The starting design is a 94-residue minibinder that lays the face of a beta sheet against a helix of its target, adenylate kinase from Bacillales.

Target sequence: MLYVIGGASRGGKTTAAKRLATEAEISYFSLDYLMMGIANGIPELGVYPTEGDLKTALRMWPIVDPLMTAMVENGIDYTIEGVQLVPRFVAEFERKHAGMVRSCFLGVAELDVEESAETMKRYSAQTENDGLAELDGSELIVELKRIKTDSIRIKEECAAYRLAYYESSADFHKAIDSAIAYLLRKS

Starting design: GLKITVYVDGDEIAVYSEDNGLEVNPDDLIVEIEVEEEEEDDNVNLIVTIIIKQGDDEEEFEFTIPLEDIKGVFTVEDDENGDQFLFVFAKIDQ

Structure prediction before any mutation:
């Protein structure tokens, strides 16, 4: 079974993939490393990590599709996770490989941008290792708005293409529990 | 029926439906939505024009949606302000 975990940044994809690895012994691969390999190794493909998740995902799909196809044909349990997964393309991939693929998406479409920014500023004052804490107040708001907008797009595309979407903005661990239960369902 | 939802930078600013009409956050923007049917050969399309006005700024968007398959998720980035518009088209059943 190929497990596919898409969604927006900070939606819980990596946490869900890590839990599949520790609890179900299903190895995972992050598309972030493939993205960096393409961007640095084959820059003429126009994959630029700073240009947004949707544009990057569209440019990577001609590589990601045959990569995922090879994993399906290998016939072992494996997880692919990343922001670089477009729901419409994943839905098509599931139809092509019926019974061999399970996918879900995680996002923060209901994120309260201002409240989240204030919370992150408060934690930055208490911890020194938060990378988002290095952003100034306006840069942090822009980034959170981008994450929220991406999450809404993904949520609405999942609805349009009948894919599972889990909202992690209110209860992060409950959303991840639900995603894991869905992916590991017996039928 | 047709439902249209408009977001700007992750904020829902307008919702249109045939039953409830257009609901806009009146503190933020003026939104105008026009829906026309156009026949091309044996196909019927909805031509949707959306105008968003804020102060002296006005932006116009046009979408073509097949009547037989009403769905769509469109992202449009404003090159002057960097605002991100999201337009969601859905069919409301029963």
């Amino acid at each position: 079974m190929l497990y596919v975990i898409g969604g927006a940044s900070r939606g819980g994809k990596t946490t869900a993939a890590k839990r599949l690895a520790t609890e179900a012994e299903i190895s995972y691969f992050s598309l972030d490393y493939l993205m960096m390999g393409i961007a640095n190794g084959i820059p003429e493909l126009g994959v630029y990590p700073t240009e947004g998740d949707l544009k990057t995902a569209l440019r990577m799909w001609p590589i990601v599709d045959p990569l995922m196809t090879a994993m399906v044909e290998n016939g072992i349990d494996y997880t692919i996770e990343g922001v670089q997964l477009v729901p419409r393309f994943v839905a098509e991939f599931e139809r092509k490989h019926a019974g061999m693929v399970r996918s879900c998406f995680l996002g923060v479409a209901e994120l309260d941008v201002e409240e989240s920014a204030e919370t992150m500023k408060r934690y930055s004052a208490q911890t020194e290792n938060d990378g988002l804490a290095e952003l100034d107040g306006s840069e942090l708001i822009v980034e959170l708005k981008r994450i929220k907008t991406d999450s809404i797009r993904i949520k609405e595309e999942c609805a349009a293409y009948r894919l599972a979407y889990y909202e992690s903005s209110a209860d992060f661990h409950k959303a991840i529990d639900s995603a894991i239960a869905y992916l590991l369902r017996k039928s | 029926g047709l439902k249209i939802t408009v977001y700007v930078d992750g904020d829902e600013i307008a919702v249109y439906s045939e039953d409830n009409g257009l609901e806009v956050n009146p503190d933020d923007l003026i939104v105008e939505i026009e829906v026309e049917e156009e026949e091309e050969d044996d196909n019927v399309n909805l031509i949707v024009t959306i105008i968003i006005k804020q102060g002296d700024d006005e932006e116009e968007f046009e979408f073509t949606i097949p009547l037989e398959d009403i769905k769509g998720v469109f992202t449009v980035e404003d090159d002057e302000n960097g605002d991100q518009f999201l337009f969601v088209f859905a069919k409301i059943d029963q």

The binder's Tyr7, Val73, Gln84, Leu86 and Val88 rest along the target's Thr149, Ile152, Arg153, Glu156 and Glu157. From the binder's loops, the Gly10 backbone hydrogen-bonds to the target's Thr149, and Lys71 leans on the target's Tyr161.

Every structure and binding outcome here is computed, and none has been measured. Each candidate alters the incumbent, the best binder so far, and is compared with it.

Problem: True or false: changing Asp11 to Leu, Thr75 to Ile and Gln84 to Tyr makes little difference to predicted binding.

Solution: False; predicted binding deteriorates, and the incumbent stays. Gln84 had rested on the target's Thr149, Thr75 had grazed its Arg153, and Asp11 had no lasting contact. The candidate finds no reliable placement. More hydrophobic side chains may suit this polar surface poorly, but no single change can be blamed.

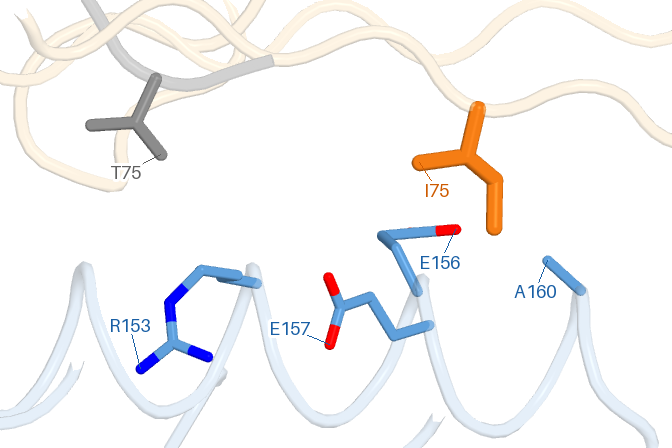
Thr75 to Ile, overlaid on the earlier pose near the target's Arg153, Glu156 and Glu157, with the old side chain gray, the new one orange and target residues blue. Here and below, any dashes link polar atoms that lie close in one sampled model; the text counts only contacts that most of the models share.

Problem: In what direction, if any, would Gly10 to Asn and Thr75 to Asp move predicted binding?

Solution: Sharply downward. The pair is dropped, having left no trustworthy pose. Gly10 had brought its backbone close enough to bond with the target's Thr149, and Asn may crowd that approach. Asp75 could attract the target's Arg153, but might also be repelled by its Asp150.

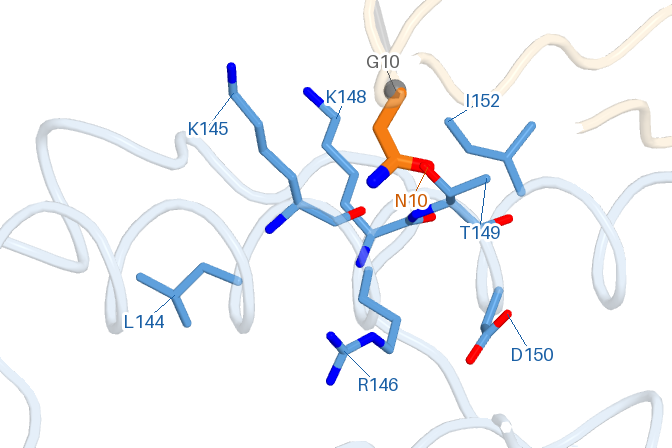
Gly10 to Asn, overlaid on the earlier pose near the target's Lys145, Lys148 and Thr149.

Problem: How do Asp9 to Asn and Thr75 to His look for binding?

Solution: Promising: predicted binding improves, and both are kept. The old residues only brushed the target. Now Asn9 packs against the target's Lys145, while His75 lies on its Thr149 and hydrogen-bonds to its Asp150. The histidine ring offers both a flat packing surface and polar nitrogens, which plausibly suits this spot, though the credit is shared. The binder's Gln84 and Leu86 also gain contacts, while Gly10 loses its backbone bond.

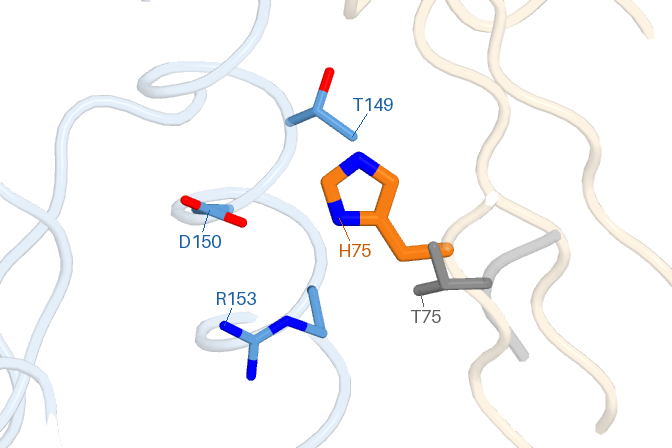
Thr75 to His beside the target's Thr149, Asp150 and Arg153.

Problem: True or false: Asn9 to His with Leu86 to Phe leaves predicted binding about where it is.

Solution: False; it falls steeply in the model, and neither change is kept. Asn9 had touched the target's Lys145, and Leu86 had nestled among its Thr149, Ile152 and Arg153. No dependable pose remains. A rigid phenyl ring may fit badly in the middle of the interface, although His9 could also be responsible.

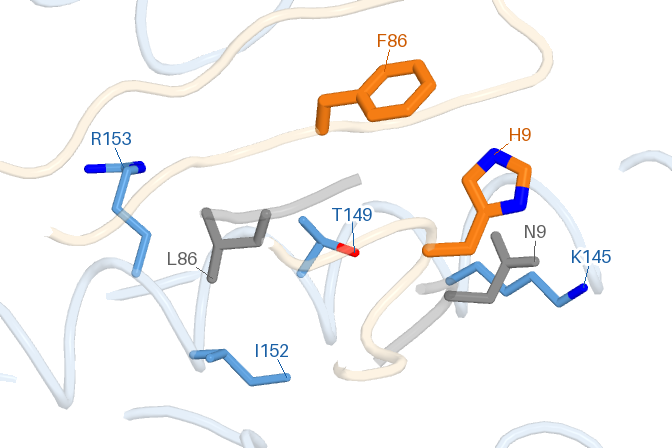
Leu86 to Phe and Asn9 to His, with the target's Lys145, Thr149, Ile152 and Arg153.

Problem: Which way, if at all, would Tyr7 to Ser and Gly10 to Trp move computed binding?

Solution: Far downward, so the incumbent holds. Tyr7 had covered the target's Ile152 and hydrogen-bonded to its Glu156, and Ser is probably too short for either job. Trp puts the largest side chain where Gly10 skimmed the helix. Either could explain why the candidate has no convincing placement.

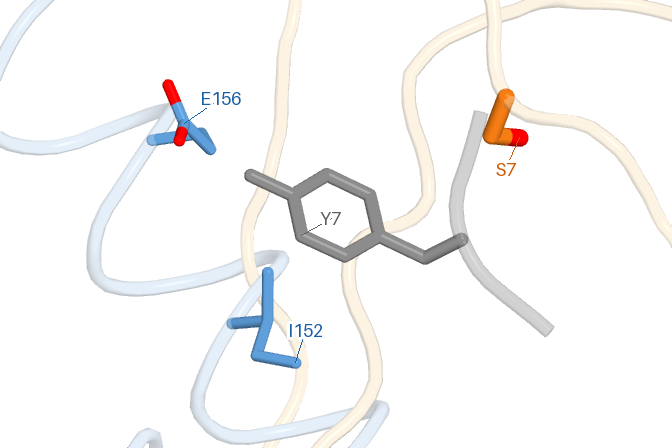
Tyr7 to Ser, overlaid on the earlier pose beside the target's Ile152 and Glu156.

Problem: How does Val73 to Ile look for binding?

Solution: Favorable: modelled binding improves, and Ile73 is carried forward. Val73 had packed against the target's Arg153 and Glu157, and Ile reaches its Glu156 as well. This lone change adds one carbon while keeping the branched shape that strands favor. It likely fills space against the nonpolar stems of those charged side chains.

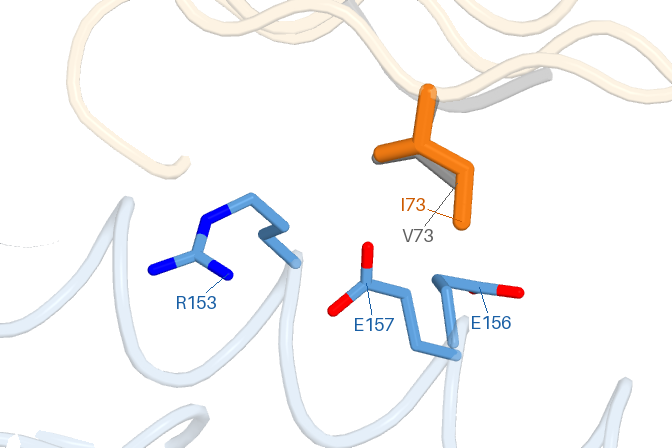
Val73 to Ile against the target's Arg153, Glu156 and Glu157.

Problem: True or false: Gly10 to Ala, Leu67 to Glu and Ile70 to Pro hardly affect predicted binding.

Solution: False; the prediction improves, and this candidate becomes the incumbent. Ala10 packs against the target's Lys148 and restores the backbone hydrogen bond to its Thr149, suggesting that a methyl group fits here. Positions 67 and 70 make no sustained contact before or after, but could contribute through loop shape.

The binder's His75 meanwhile switches its hydrogen bond from the target's Asp150 to Arg153. Tyr7 gives up its bond to the target's Glu156, and Asn9 loosens from its Lys145.

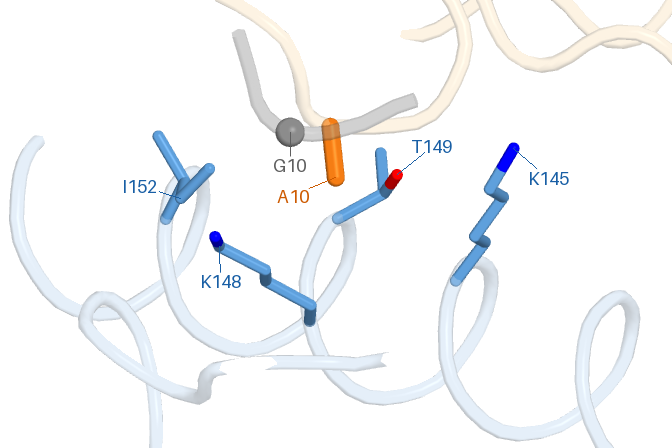
Gly10 to Ala among the target's Lys145, Lys148, Thr149 and Ile152.

Problem: In what direction, if any, would Asn9 to Thr and Leu86 to Gln send predicted binding?

Solution: Steeply downward, and both are discarded. Asn9 was only grazing the target, whereas Leu86 sat against its Ile152 and Arg153. The candidate has no reliable pose. A polar amide on that hydrophobic patch is the likelier cause, though it is not tested alone.

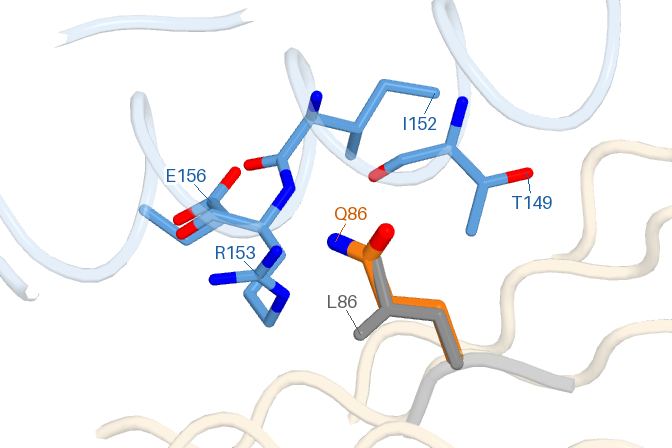
Leu86 to Gln, overlaid on the earlier pose near the target's Thr149, Ile152 and Arg153.

Problem: How do Glu77 to Gln and Val88 to Asn look for binding?

Solution: Poor; predicted binding deteriorates greatly, and the incumbent stands. Glu77 had formed a salt bridge with the target's Arg146, which neutral Gln cannot reproduce. Val88 had packed against the target's Glu156, and Asn is more polar and less suited to a strand. The model cannot place this candidate with confidence, and either change may be why.

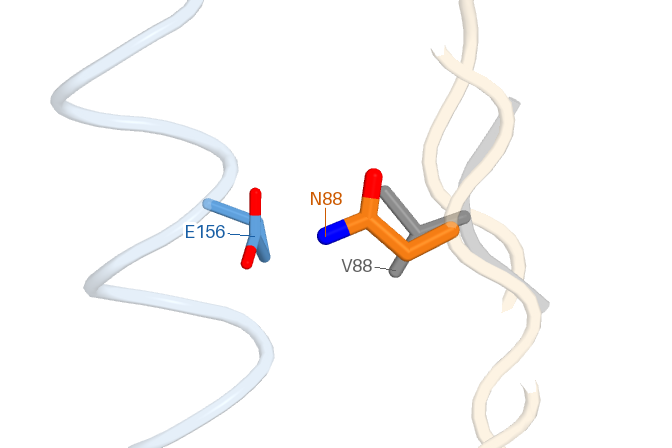
Val88 to Asn, overlaid on the earlier pose beside the target's Glu156.

Problem: True or false: Pro26 to Ala, Leu29 to Ile, Lys91 to Glu and Ile92 to Pro change computed binding very little.

Solution: False; computed binding improves, and all four are adopted. They lie in binder loops and make no lasting contact with the target in either form. An effect on the binder's own fold is possible, but the contacts do not explain the gain.

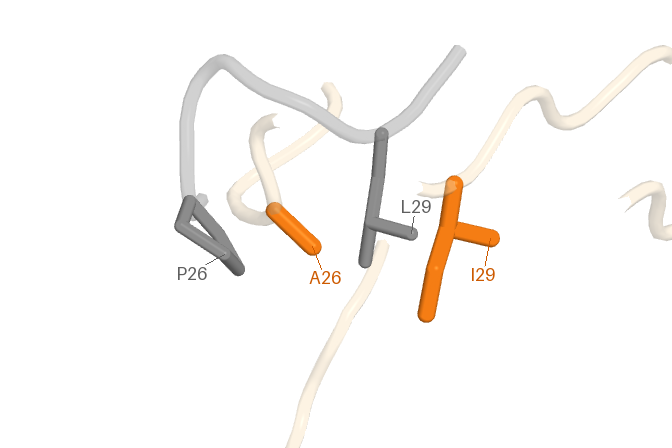
Pro26 to Ala and Leu29 to Ile, with no target residue near enough to draw.

Problem: Where, if anywhere, would Ala10 to Gly and Gln84 to Asp take predicted binding?

Solution: A long way down, so neither is retained. Gly10 keeps the backbone bond to the target's Thr149 but loses Ala's packing on its Lys145 and Lys148. The shorter Asp84 still touches the target's Thr149 but no longer its Arg146, despite their opposite charges.

Elsewhere, the binder's Asp79 loses a salt bridge to the target's Lys55. New contacts from Asn9 to the target's Lys145, and from Glu77 to its Gly52 and Asp53 backbone, apparently do not compensate.

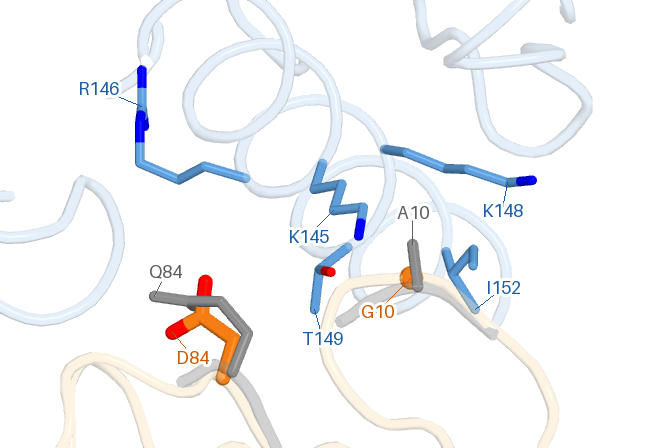
Ala10 to Gly and Gln84 to Asp, with the target's Lys145, Arg146, Lys148 and Thr149.

Problem: How do His75 to Leu, Leu86 to Ile and Val88 to Asp look for binding?

Solution: Unpromising; modelled binding drops heavily, and the set is rejected. No dependable pose survives. Leu cannot make His75's hydrogen bond to the target's Arg153, and Ile reshapes the side chain that met its Ile152. Asp88 would put a negative charge where Val touched the target's Glu156. Each is a plausible contributor.

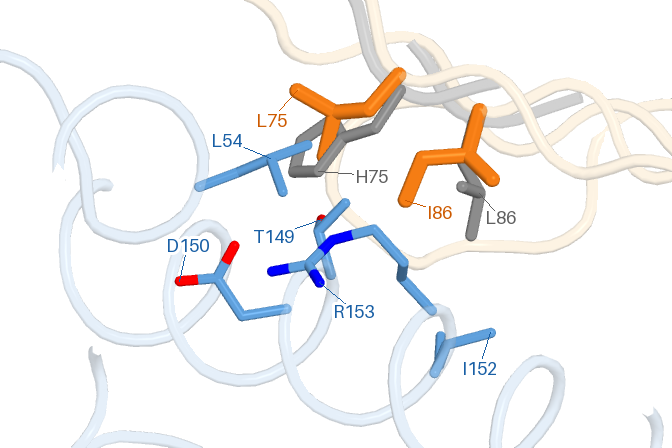
His75 to Leu and Leu86 to Ile, overlaid on the earlier pose near the target's Thr149, Asp150, Ile152 and Arg153.

Problem: True or false: Ala10 to His, Ile73 to Val, Asp79 to Gln and Gln84 to Trp barely alter predicted binding.

Solution: False; the prediction is far worse, and the incumbent remains. Large rings replace Ala10 and Gln84, which both sat close to the target's Thr149. Gln79 lacks the charge that paired with the target's Lys55, and Val73 offers less surface to its Glu156 and Glu157. Crowding and lost contacts may both account for the absence of a credible pose.

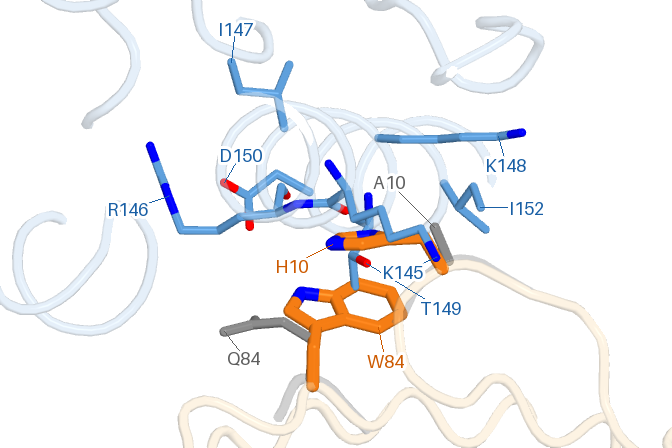
Ala10 to His and Gln84 to Trp, overlaid on the earlier pose near the target's Lys145, Arg146, Lys148 and Thr149.

Problem: In what direction, if any, would Ile13 to Val move computed binding?

Solution: Downward, so Ile13 stays. Neither residue makes steady contact with the target from this position in the binder's second strand. The missing carbon may matter to the binder's internal packing, but the interface offers no explanation.

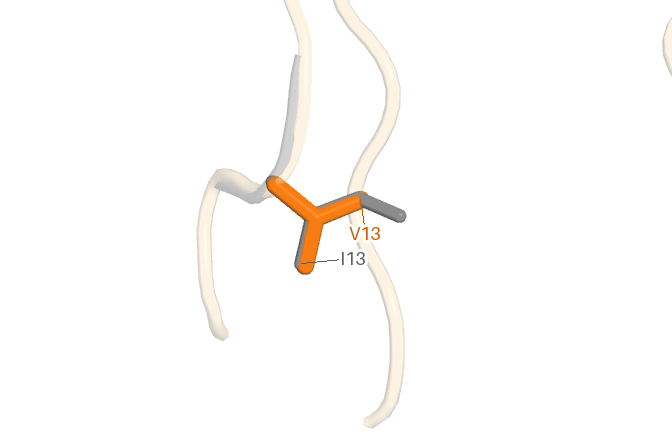
Ile13 to Val, with no target residue close enough to appear.

Problem: How do Ile73 to Val, Asp83 to Asn, Gln84 to Ser and Leu86 to Ile look for binding?

Solution: Bad; predicted binding weakens greatly, and none is kept. Val73 retains its partners, Ile86 adds a contact with the target's Thr149, and position 83 stays out of the interface. Ser84, however, loses the target's Arg146 and only brushes its Thr149. The binder shifts, breaking Ala10's bond to the target's Thr149 and Asp79's salt bridge to its Lys55. Shortening position 84 is a suspect, since those salt-bridge partners also parted in the Asp84 candidate.

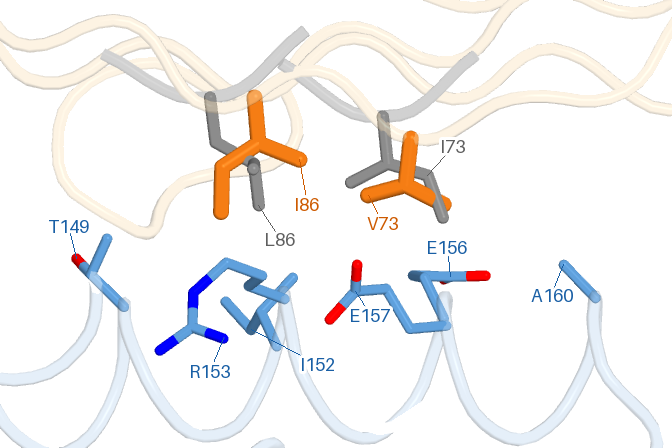
Ile73 to Val and Leu86 to Ile along the target's Thr149, Ile152, Arg153, Glu156 and Glu157.

The best design overall is the incumbent established by the changes at positions 26, 29, 91 and 92. It also carries Asn9, Ala10, Glu67, Pro70, Ile73 and His75. Its interface is confidently modelled, and its predicted binding is far better than the starting design's.

Final design: GLKITVYVNADEIAVYSEDNGLEVNADDIIVEIEVEEEEEDDNVNLIVTIIIKQGDDEEEFEFTIPEEDPKGIFHVEDDENGDQFLFVFAEPDQ

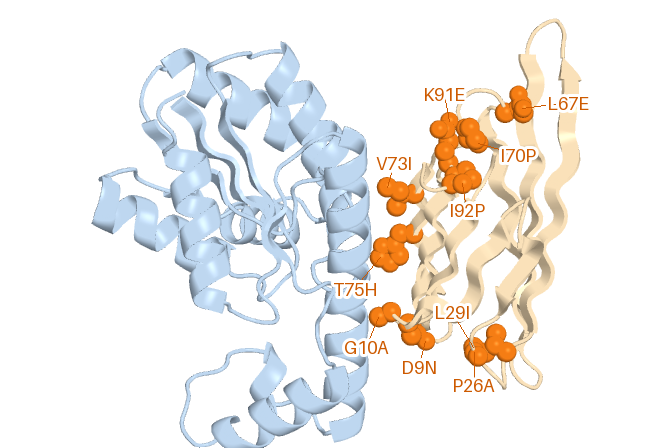
The final complex, with the target pale blue, the binder pale orange and side chains that differ from the start as orange spheres.

For this target, the predictions favor a close-fitting sheet along the helix from Lys145 to Glu157. At its center, the binder's Tyr7 and Leu86 cover the target's Ile152, while aliphatic Ile73 and Val88 meet the neighboring glutamates. Toward the other end, they favor a small Ala10 with its backbone bonded to the target's Thr149, and a polar Gln84 long enough to reach its Arg146. The binder's His75 both packs on and hydrogen-bonds to the target's Arg153, and acidic Asp79 pairs with its Lys55.

The predictions argue against anything larger than Ala at binder position 10, shrinking Tyr7, polar residues at 86 or 88, and aromatic or shortened side chains at 84. Most of those warnings come from combined changes, so they remain inferences. The lone changes favor Ile over Val at both 73 and 13, showing that even a position away from the interface can affect predicted binding.